The target was the TfoX N-terminal domain-containing protein from the Terrabacteria group.

Target sequence: MDKMKFNQSHKDVLDRLLLQDARVRPGAMFGYPAYYVGRKLAMCLYEGGIGLKVPEAVAMQLLYADPNAVPFQPLGKRRMREWVQINLQNSDEYGRYVSVFEQPSSTWTACRGADAR

Starting minibinder sequence: SEIDDYLEFLGEFSRKDIAKISSKMSKRDARALLRLLERNDRILKKMLSTKEERRKRRIIRRAIRVIRKVLKERDEAGEPD

Backbone model:
């Protein structure tokens, strides 16, 4: 039996939360469910949580301040500097990480900030 | 771009890591990744050869070699598509 690749119930919640936004497209990265904003990878399902692509400063702030945040080290031993892994037992809590996606220098904010408002 | 997202990971992965993840992917998905990598190798071959573009090509070509080997072994083992 293989180790859990990703949590399907977490994917179901994230589909509902994220795919309401027309800029967000579902996809995959190396066979893991993922979400793209425009043509840029923003997030993936991974093991019991998610990997988030964020500016390095945001990743470091989360690692310092958020007890759910751990270094994102998929398959390898090296930490991905512009990524953080968020492990949640309760998938209902993913909603509070939507604001992380909207940080001024995040992938989500960078895509949105390119448009006139 | 999609290729730049893959390169971020592939540049950090060892050959063993690439072999491991391509073995866990469906054969269909691994072939799709291989086709993406091969297309981008051809694109980069046609561009002016900057230092950064040569680095990207090295990462891509390394991944191509590993994935081709994995897929060949899976085909010889009779795994379904």
């Amino acid at each position: 039996m293989d180790k859990m690749k990703f949590n399907q119930s977490h994917k179901d919640v994230l589909d509902r939360l994220l795919l309401q936004d027309a800029r967000v497209r579902p996809g995959a990265m190396f066979g893991y469910p993922a979400y793209y904003v425009g043509r840029k990878l923003a997030m993936c399902l991974y093991e019991g949580g998610i990997g988030l692509k964020v500016p390095e400063a945001v990743a470091m702030q989360l690692l310092y301040a958020d007890p759910n945040a751990v270094p994102f080290q998929p398959l390898g031993k090296r930490r991905m500097r512009e990524w953080v892994q968020i492990n949640l037992q309760n998938s209902d809590e993913y909603g509070r990480y939507v604001s992380v996606f909207e940080q001024p220098s995040s992938t989500w904010t960078a895509c949105r900030g390119a448009d006139a408002r | 771009s999609e290729i730049d997202d893959y390169l971020e990971f592939l540049g950090e992965f060892s050959r063993k890591d690439i072999a491991k993840i391509s073995s866990k992917m469906s054969k269909r998905d691994a072939r799709a990744l291989l086709r993406l990598l091969e297309r981008n190798d051809r694109i980069l071959k046609k561009m002016l050869s900057t230092k950064e573009e040569r680095r990207k090509r090295r990462i891509i070509r390394r991944a191509i070699r590993v994935i081709r080997k994995v897929l060949k072994e899976r085909d010889e083992a009779g795994e379904p598509d």

All structures and binding outcomes here were computed predictions rather than measurements.

## Mutant 1

Within the binder, replacing E with I at position 2, Y with K at 6, E with K at 8 and I with T at 21 greatly decreased predicted affinity. The mutant could not be placed reliably, so the starting design remained the incumbent. There, binder Y6 and I21 both touched target F30, while E8 formed a salt bridge with target K53 and a hydrogen bond with target W83. Lost nonpolar contact and a reversed charge were both plausible causes. Binder E2 had no lasting contact to lose.

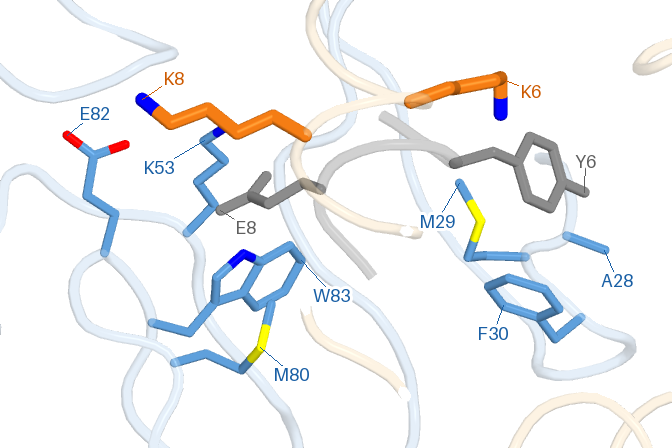
Y to K at 6 and E to K at 8, overlaid on the earlier pose near target M29, F30, K53 and W83, with old side chains gray, new ones orange and target residues blue. Dashes in these pictures mark polar contacts in a single prediction; a bond that most other predictions lack is treated as absent in the text.

## Mutant 2

The mutant with F to V at position 9 and L to W at 33 was expected to come out far behind the incumbent. Binder F9, in the first helix, had nestled among target M29, F30, L41, F72, P74, M80 and W83. Valine probably left much of that hydrophobic pocket empty, and tryptophan in the third helix may have crowded target F30, which L33 had touched. No dependable complex emerged to separate these explanations.

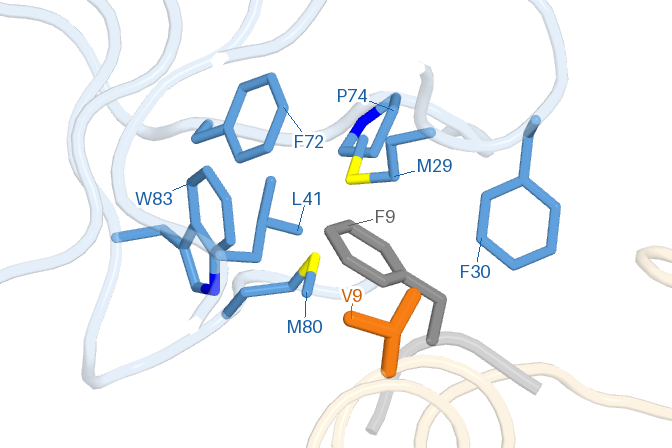
F to V at 9, with target M29, F30, L41, F72, P74, M80 and W83.

## Mutant 3

Changing F to G at position 13 and I to N at 21 badly hurt predicted binding. Binder F13, in a loop, and I21, in the second helix, had both covered target F30 and L75, with F13 also reaching P74. Removing one side chain and making the other polar presumably stripped away that cover, and the binding mode became uncertain.

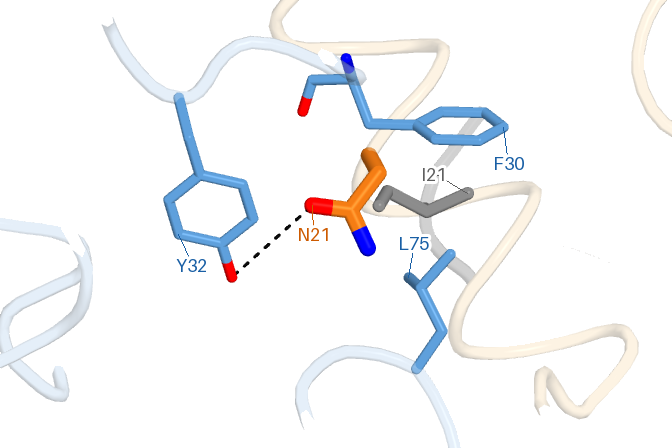
I to N at 21, with target F30, Y32 and L75.

## Mutant 4

Per the model, E to Y at position 8, E to Q at 12, F to Y at 13 and I to V at 21 together lowered affinity sharply. No trustworthy pose was found. Tyrosine could not reproduce binder E8's salt bridge to target K53, and the replacements at 13 and 21 added a hydroxyl and removed a carbon beside target F30 and L75. Binder E12 had only grazed target R78 and M80.

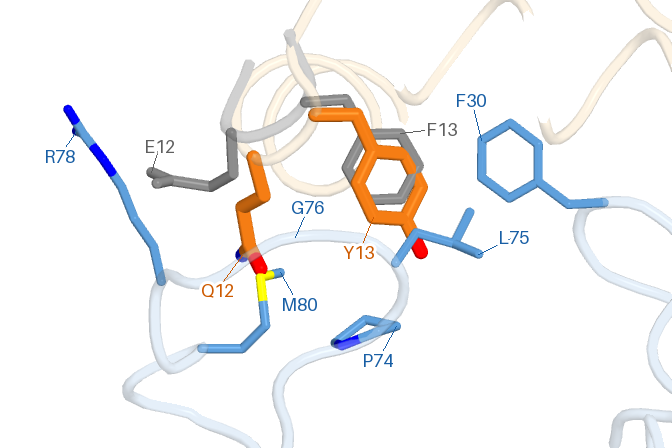
F to Y at 13 and E to Q at 12, overlaid on the earlier pose near target F30, P74, L75, R78 and M80.

## Mutant 5

Replacing F with L at position 9 and L with Y at 10 greatly decreased predicted affinity. Leucine kept binder position 9 hydrophobic but lacked the broad ring that had met target F72 and W83. Tyrosine may also have been too large where binder L10 had rested on target F30. Without a credible pose, both ideas remained conjecture.

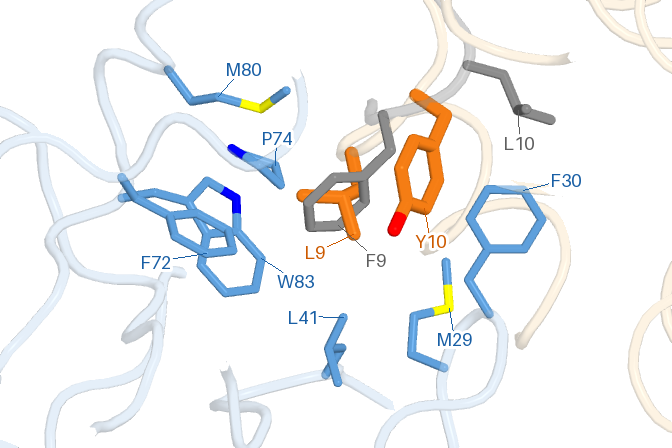
F to L at 9 and L to Y at 10, with target F30, L41, F72, M80 and W83.

## Mutant 6

The mutant with L to I at position 10 and F to W at 13 was predicted to come out ahead, and it became the incumbent. Binder I10 touched target F30, as leucine had. W13 kept the contacts with target F30 and L75 but not P74, and binder F9 lost touch with target L41. The larger indole ring may have covered the hydrophobic surface better, but the contacts alone did not explain the gain.

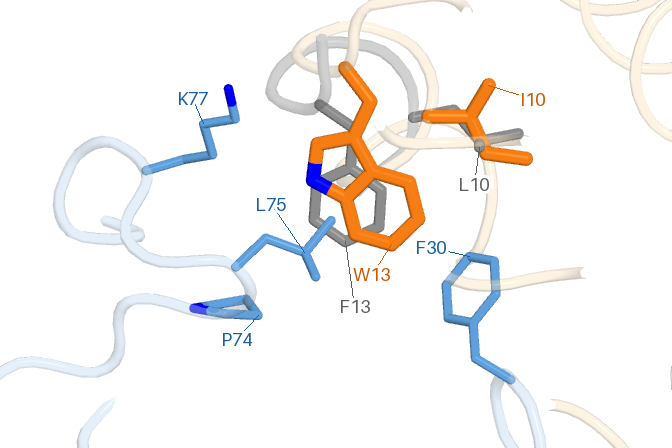
F to W at 13 and L to I at 10, with target F30, P74, L75 and K77.

## Mutant 7

Changing F to W at position 9 and I to H at 21 hurt predicted binding, and neither was kept. Binder W9 retained its predecessor's partners and added target L41 and C44. H21 stayed on target F30 while exchanging M4 for Y32 and L75. Touching more residues thus did not guarantee a better design. The indole may have fitted too tightly, or polar histidine may have suited this nonpolar patch poorly.

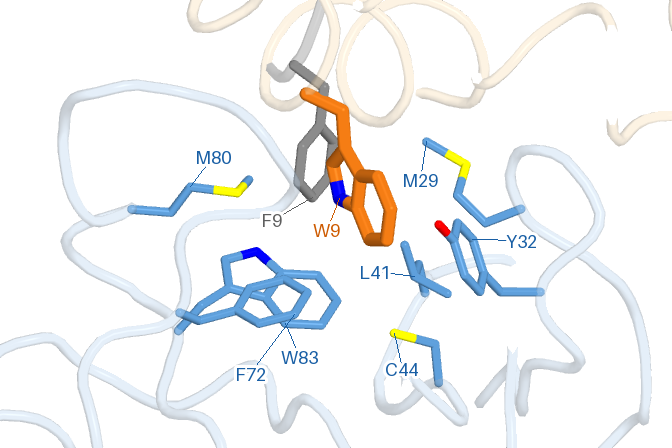
F to W at 9, with target M29, L41, C44, F72, M80 and W83.

## Mutant 8

Per the model, D to M at position 5, F to M at 9, K to N at 24 and L to A at 33 lowered affinity steeply. Binder M5 still touched target L41 but lost aspartate's hydrogen bond to that backbone and its salt bridge to target K53. Binder E8 also lost its bridge to K53, and M9 reached only target M29 and M80. Binder N24 met target M1 instead of brushing D2 through M4, while A33 still touched target F30. Weaker polar anchoring and an underfilled pocket probably both contributed.

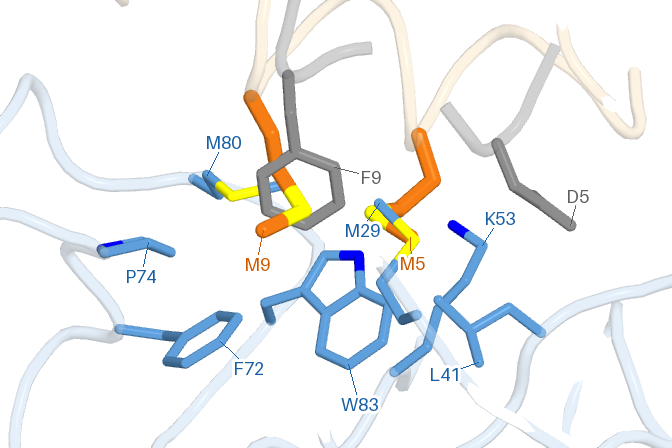
F to M at 9 and D to M at 5, with target M29, L41, K53, F72, M80 and W83.

## Mutant 9

Replacing E with L at position 12 and D with E at 17 increased predicted affinity, and both were carried forward. Binder L12 traded a salt bridge with target R78 for nonpolar contact with M80. E17 gave up a bridge to target K77, kept L75 and added G76. Elsewhere, binder W13 gained a hydrogen bond to the target P74 backbone, F9 regained target L41, and K20 reached target L75. Closer packing along this target loop apparently outweighed the lost ion pairs, which often contribute little when exposed to water.

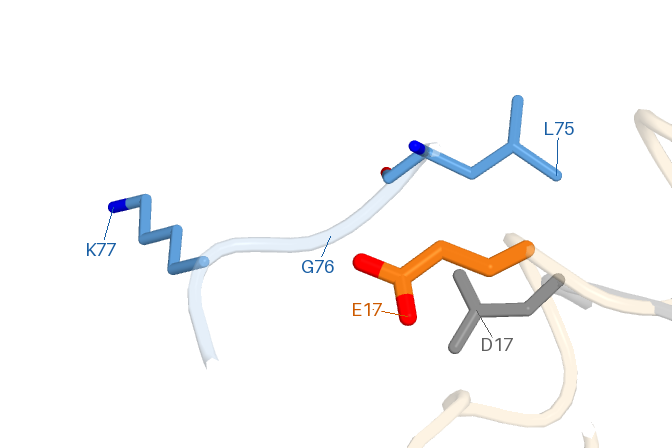
D to E at 17, with target L75, G76 and K77.

## Mutant 10

With I to L at position 10, K to M at 24, D to Y at 41 and R to L at 57, the mutant was expected to beat the incumbent, and it took over that role. Binder L10 still touched target F30, and M24 lay against target D2 and M4, as lysine had. Binder Y41 and L57, like their predecessors, made no persistent target contact. New contacts joined binder L12 to target R78, W13 to target P74, and M25 to target M4. The fit seemed snugger, but no single replacement could be credited.

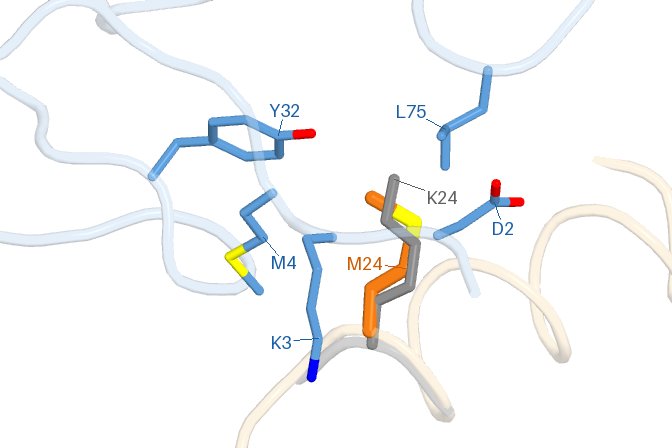
K to M at 24, with target D2, K3, M4, Y32 and L75.

## Mutant 11

Changing D to H at position 5 and L to I at 10 hurt predicted binding. Binder H5 kept the hydrogen bond to the target L41 backbone, added one to the R39 backbone and touched M29, but lost aspartate's salt bridge to target K40. Binder I10 stayed on target F30, and F9 regained target M29. However, binder W13 no longer lay against target P74, nor M25 against target M4. These losses may have outweighed the gains, and the incumbent stood.

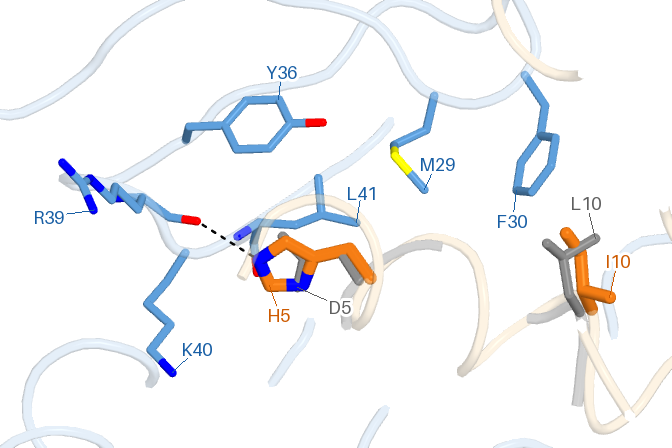
D to H at 5 and L to I at 10, with target M29, F30, R39, K40 and L41.

## Mutant 12

Per the model, D to E at position 4 and E to R at 8 lowered affinity. Binder position 4 had no stable contact either way. R8 formed a salt bridge with target E82, relieving the earlier pairing of negative charges, but it placed positive charge beside target K53 and lost the hydrogen bond to W83. Binder D5 switched its bridge from target K40 to K53. The result suggested that pairing with K53 and W83 mattered more than pairing with E82.

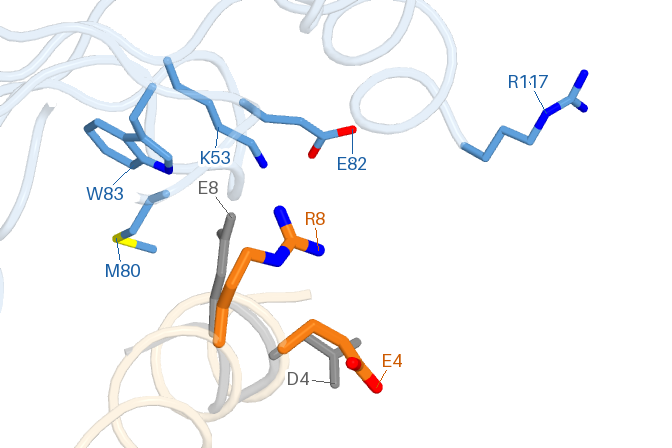
E to R at 8 and D to E at 4, with target K53, M80, E82 and W83.

## Mutant 13

Replacing M with N at position 25 and K with I at 56 greatly decreased predicted affinity and left the docking unresolved. Binder M25 had extended from a loop onto target M4 and F30, which short, polar asparagine would cover poorly. Binder K56, in the fourth helix, had no regular target partner, although its replacement could have affected the fold.

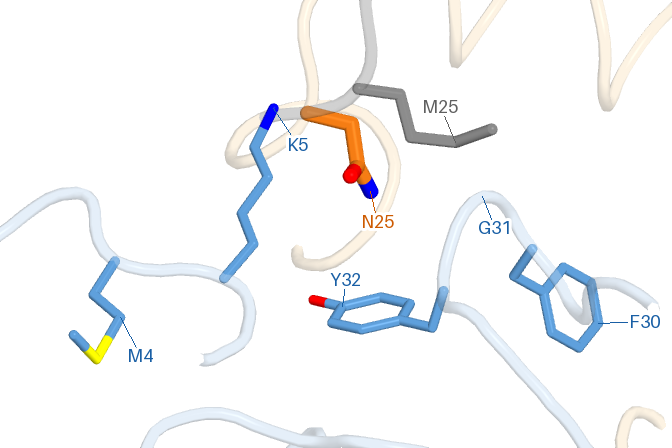
M to N at 25, with target M4, F30, G31 and Y32.

## Mutant 14

The mutant with E to R at position 8 and L to R at 10 was expected to fall far behind the incumbent. No convincing complex formed. Binder R8 had still allowed a pose in mutant 12, so the deeper loss pointed toward R10, which put a charge where leucine had lain against hydrophobic target F30.

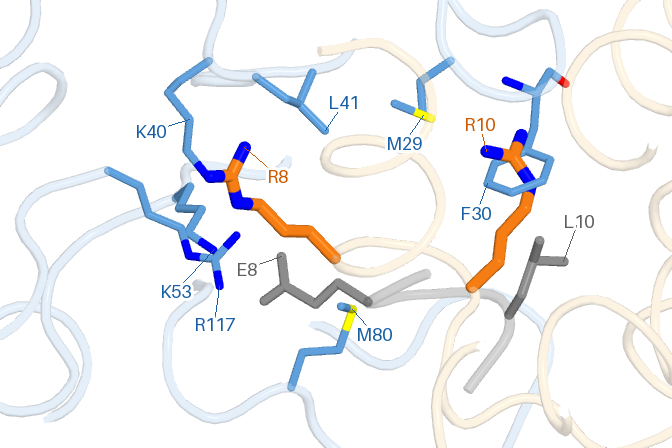
E to R at 8 and L to R at 10, overlaid on the earlier pose near target M29, F30, K53 and M80.

## Mutant 15

Changing Y to M at position 6 and W to F at 13 severely hurt predicted binding. Binder M6 still touched target M29 and F30, but F13 kept only target L75 and lacked the indole NH that could bond to the P74 backbone. The binder shifted, breaking the links from its D5 to target K40, E8 to target W83, and L12 to target R78. Phenylalanine at 13 had reached further in the starting design, so the smaller ring alone probably did not explain everything.

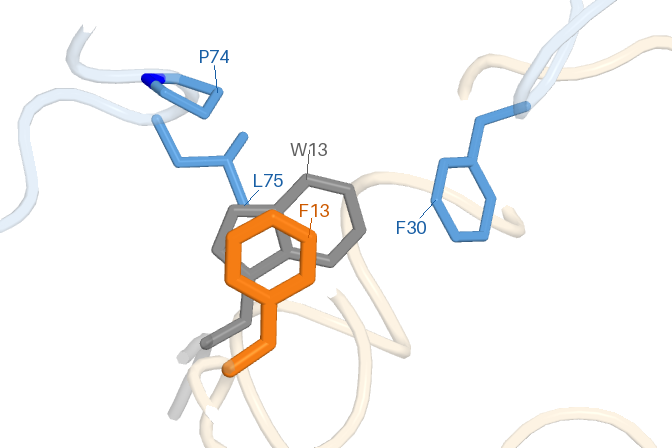
W to F at 13, with target F30, P74 and L75.

## Mutant 16

Per the model, F to Y at position 9 and D to L at 29 lowered affinity drastically, leaving no reliable pose. Binder D29 had merely skimmed target G31, whereas F9 sat in the hydrophobic pocket. Burying a hydroxyl there without a partner would be costly, making tyrosine the likelier cause.

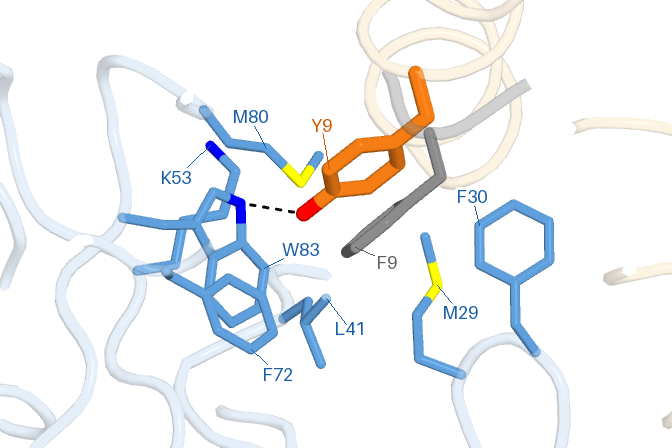
F to Y at 9, with target F30, L41, F72, M80 and W83.

## Mutant 17

Replacing F with M at position 9 and M with W at 25 greatly decreased predicted affinity, and the binder's placement was uncertain. Methionine at 9 had reached little of the pocket in mutant 8 and may have done the same here. Tryptophan might also have crowded target M4 and F30, where binder M25 had rested.

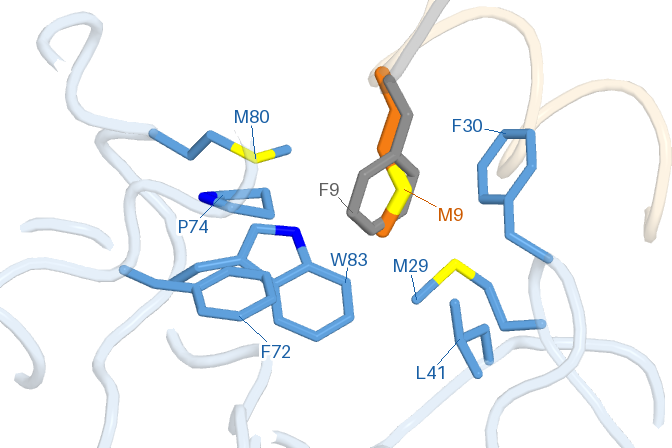
F to M at 9, with target F30, L41, F72, P74, M80 and W83.

## The final design and the target's preferences

Mutant 10 was the best design, predicted to bind far better than the start through a confidently modelled interface. It carried E to L at position 12, F to W at 13, D to E at 17, K to M at 24, D to Y at 41 and R to L at 57, with position 10 back to leucine.

Final sequence: SEIDDYLEFLGLWSRKEIAKISSMMSKRDARALLRLLERNYRILKKMLSTKEERRKLRIIRRAIRVIRKVLKERDEAGEPD

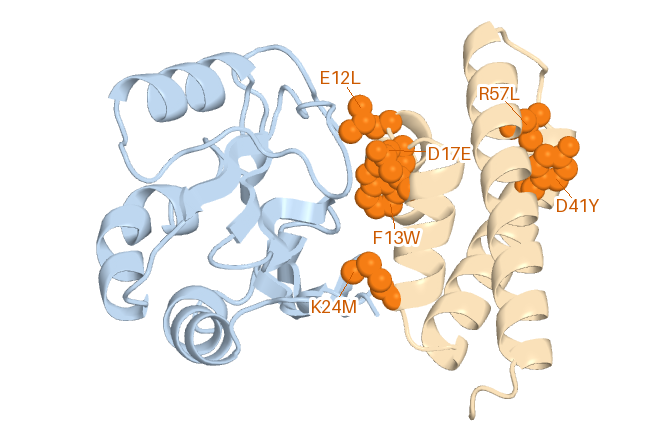
The whole final complex, with the target pale blue, the binder pale orange and side chains that differed from the start as orange spheres.

Although replacements were never tried singly, the predictions favored phenylalanine at binder position 9, in the pocket formed by target F30, L41, F72, P74, M80 and W83. They favored surrounding target F30 with binder Y6, L10, W13, I21, M25 and L33, with W13 also bonding to the target P74 backbone. Acidic residues at binder positions 5 and 8 suited target K40 and K53. At the edges, the best design used binder L12 against target M80, E17 and K20 against target L75, and M24 against target M4.

The predictions argued against smaller, larger or more polar side chains at binder position 9, positive charge at 8 or 10, and small or polar replacements at 13, 21 and 25.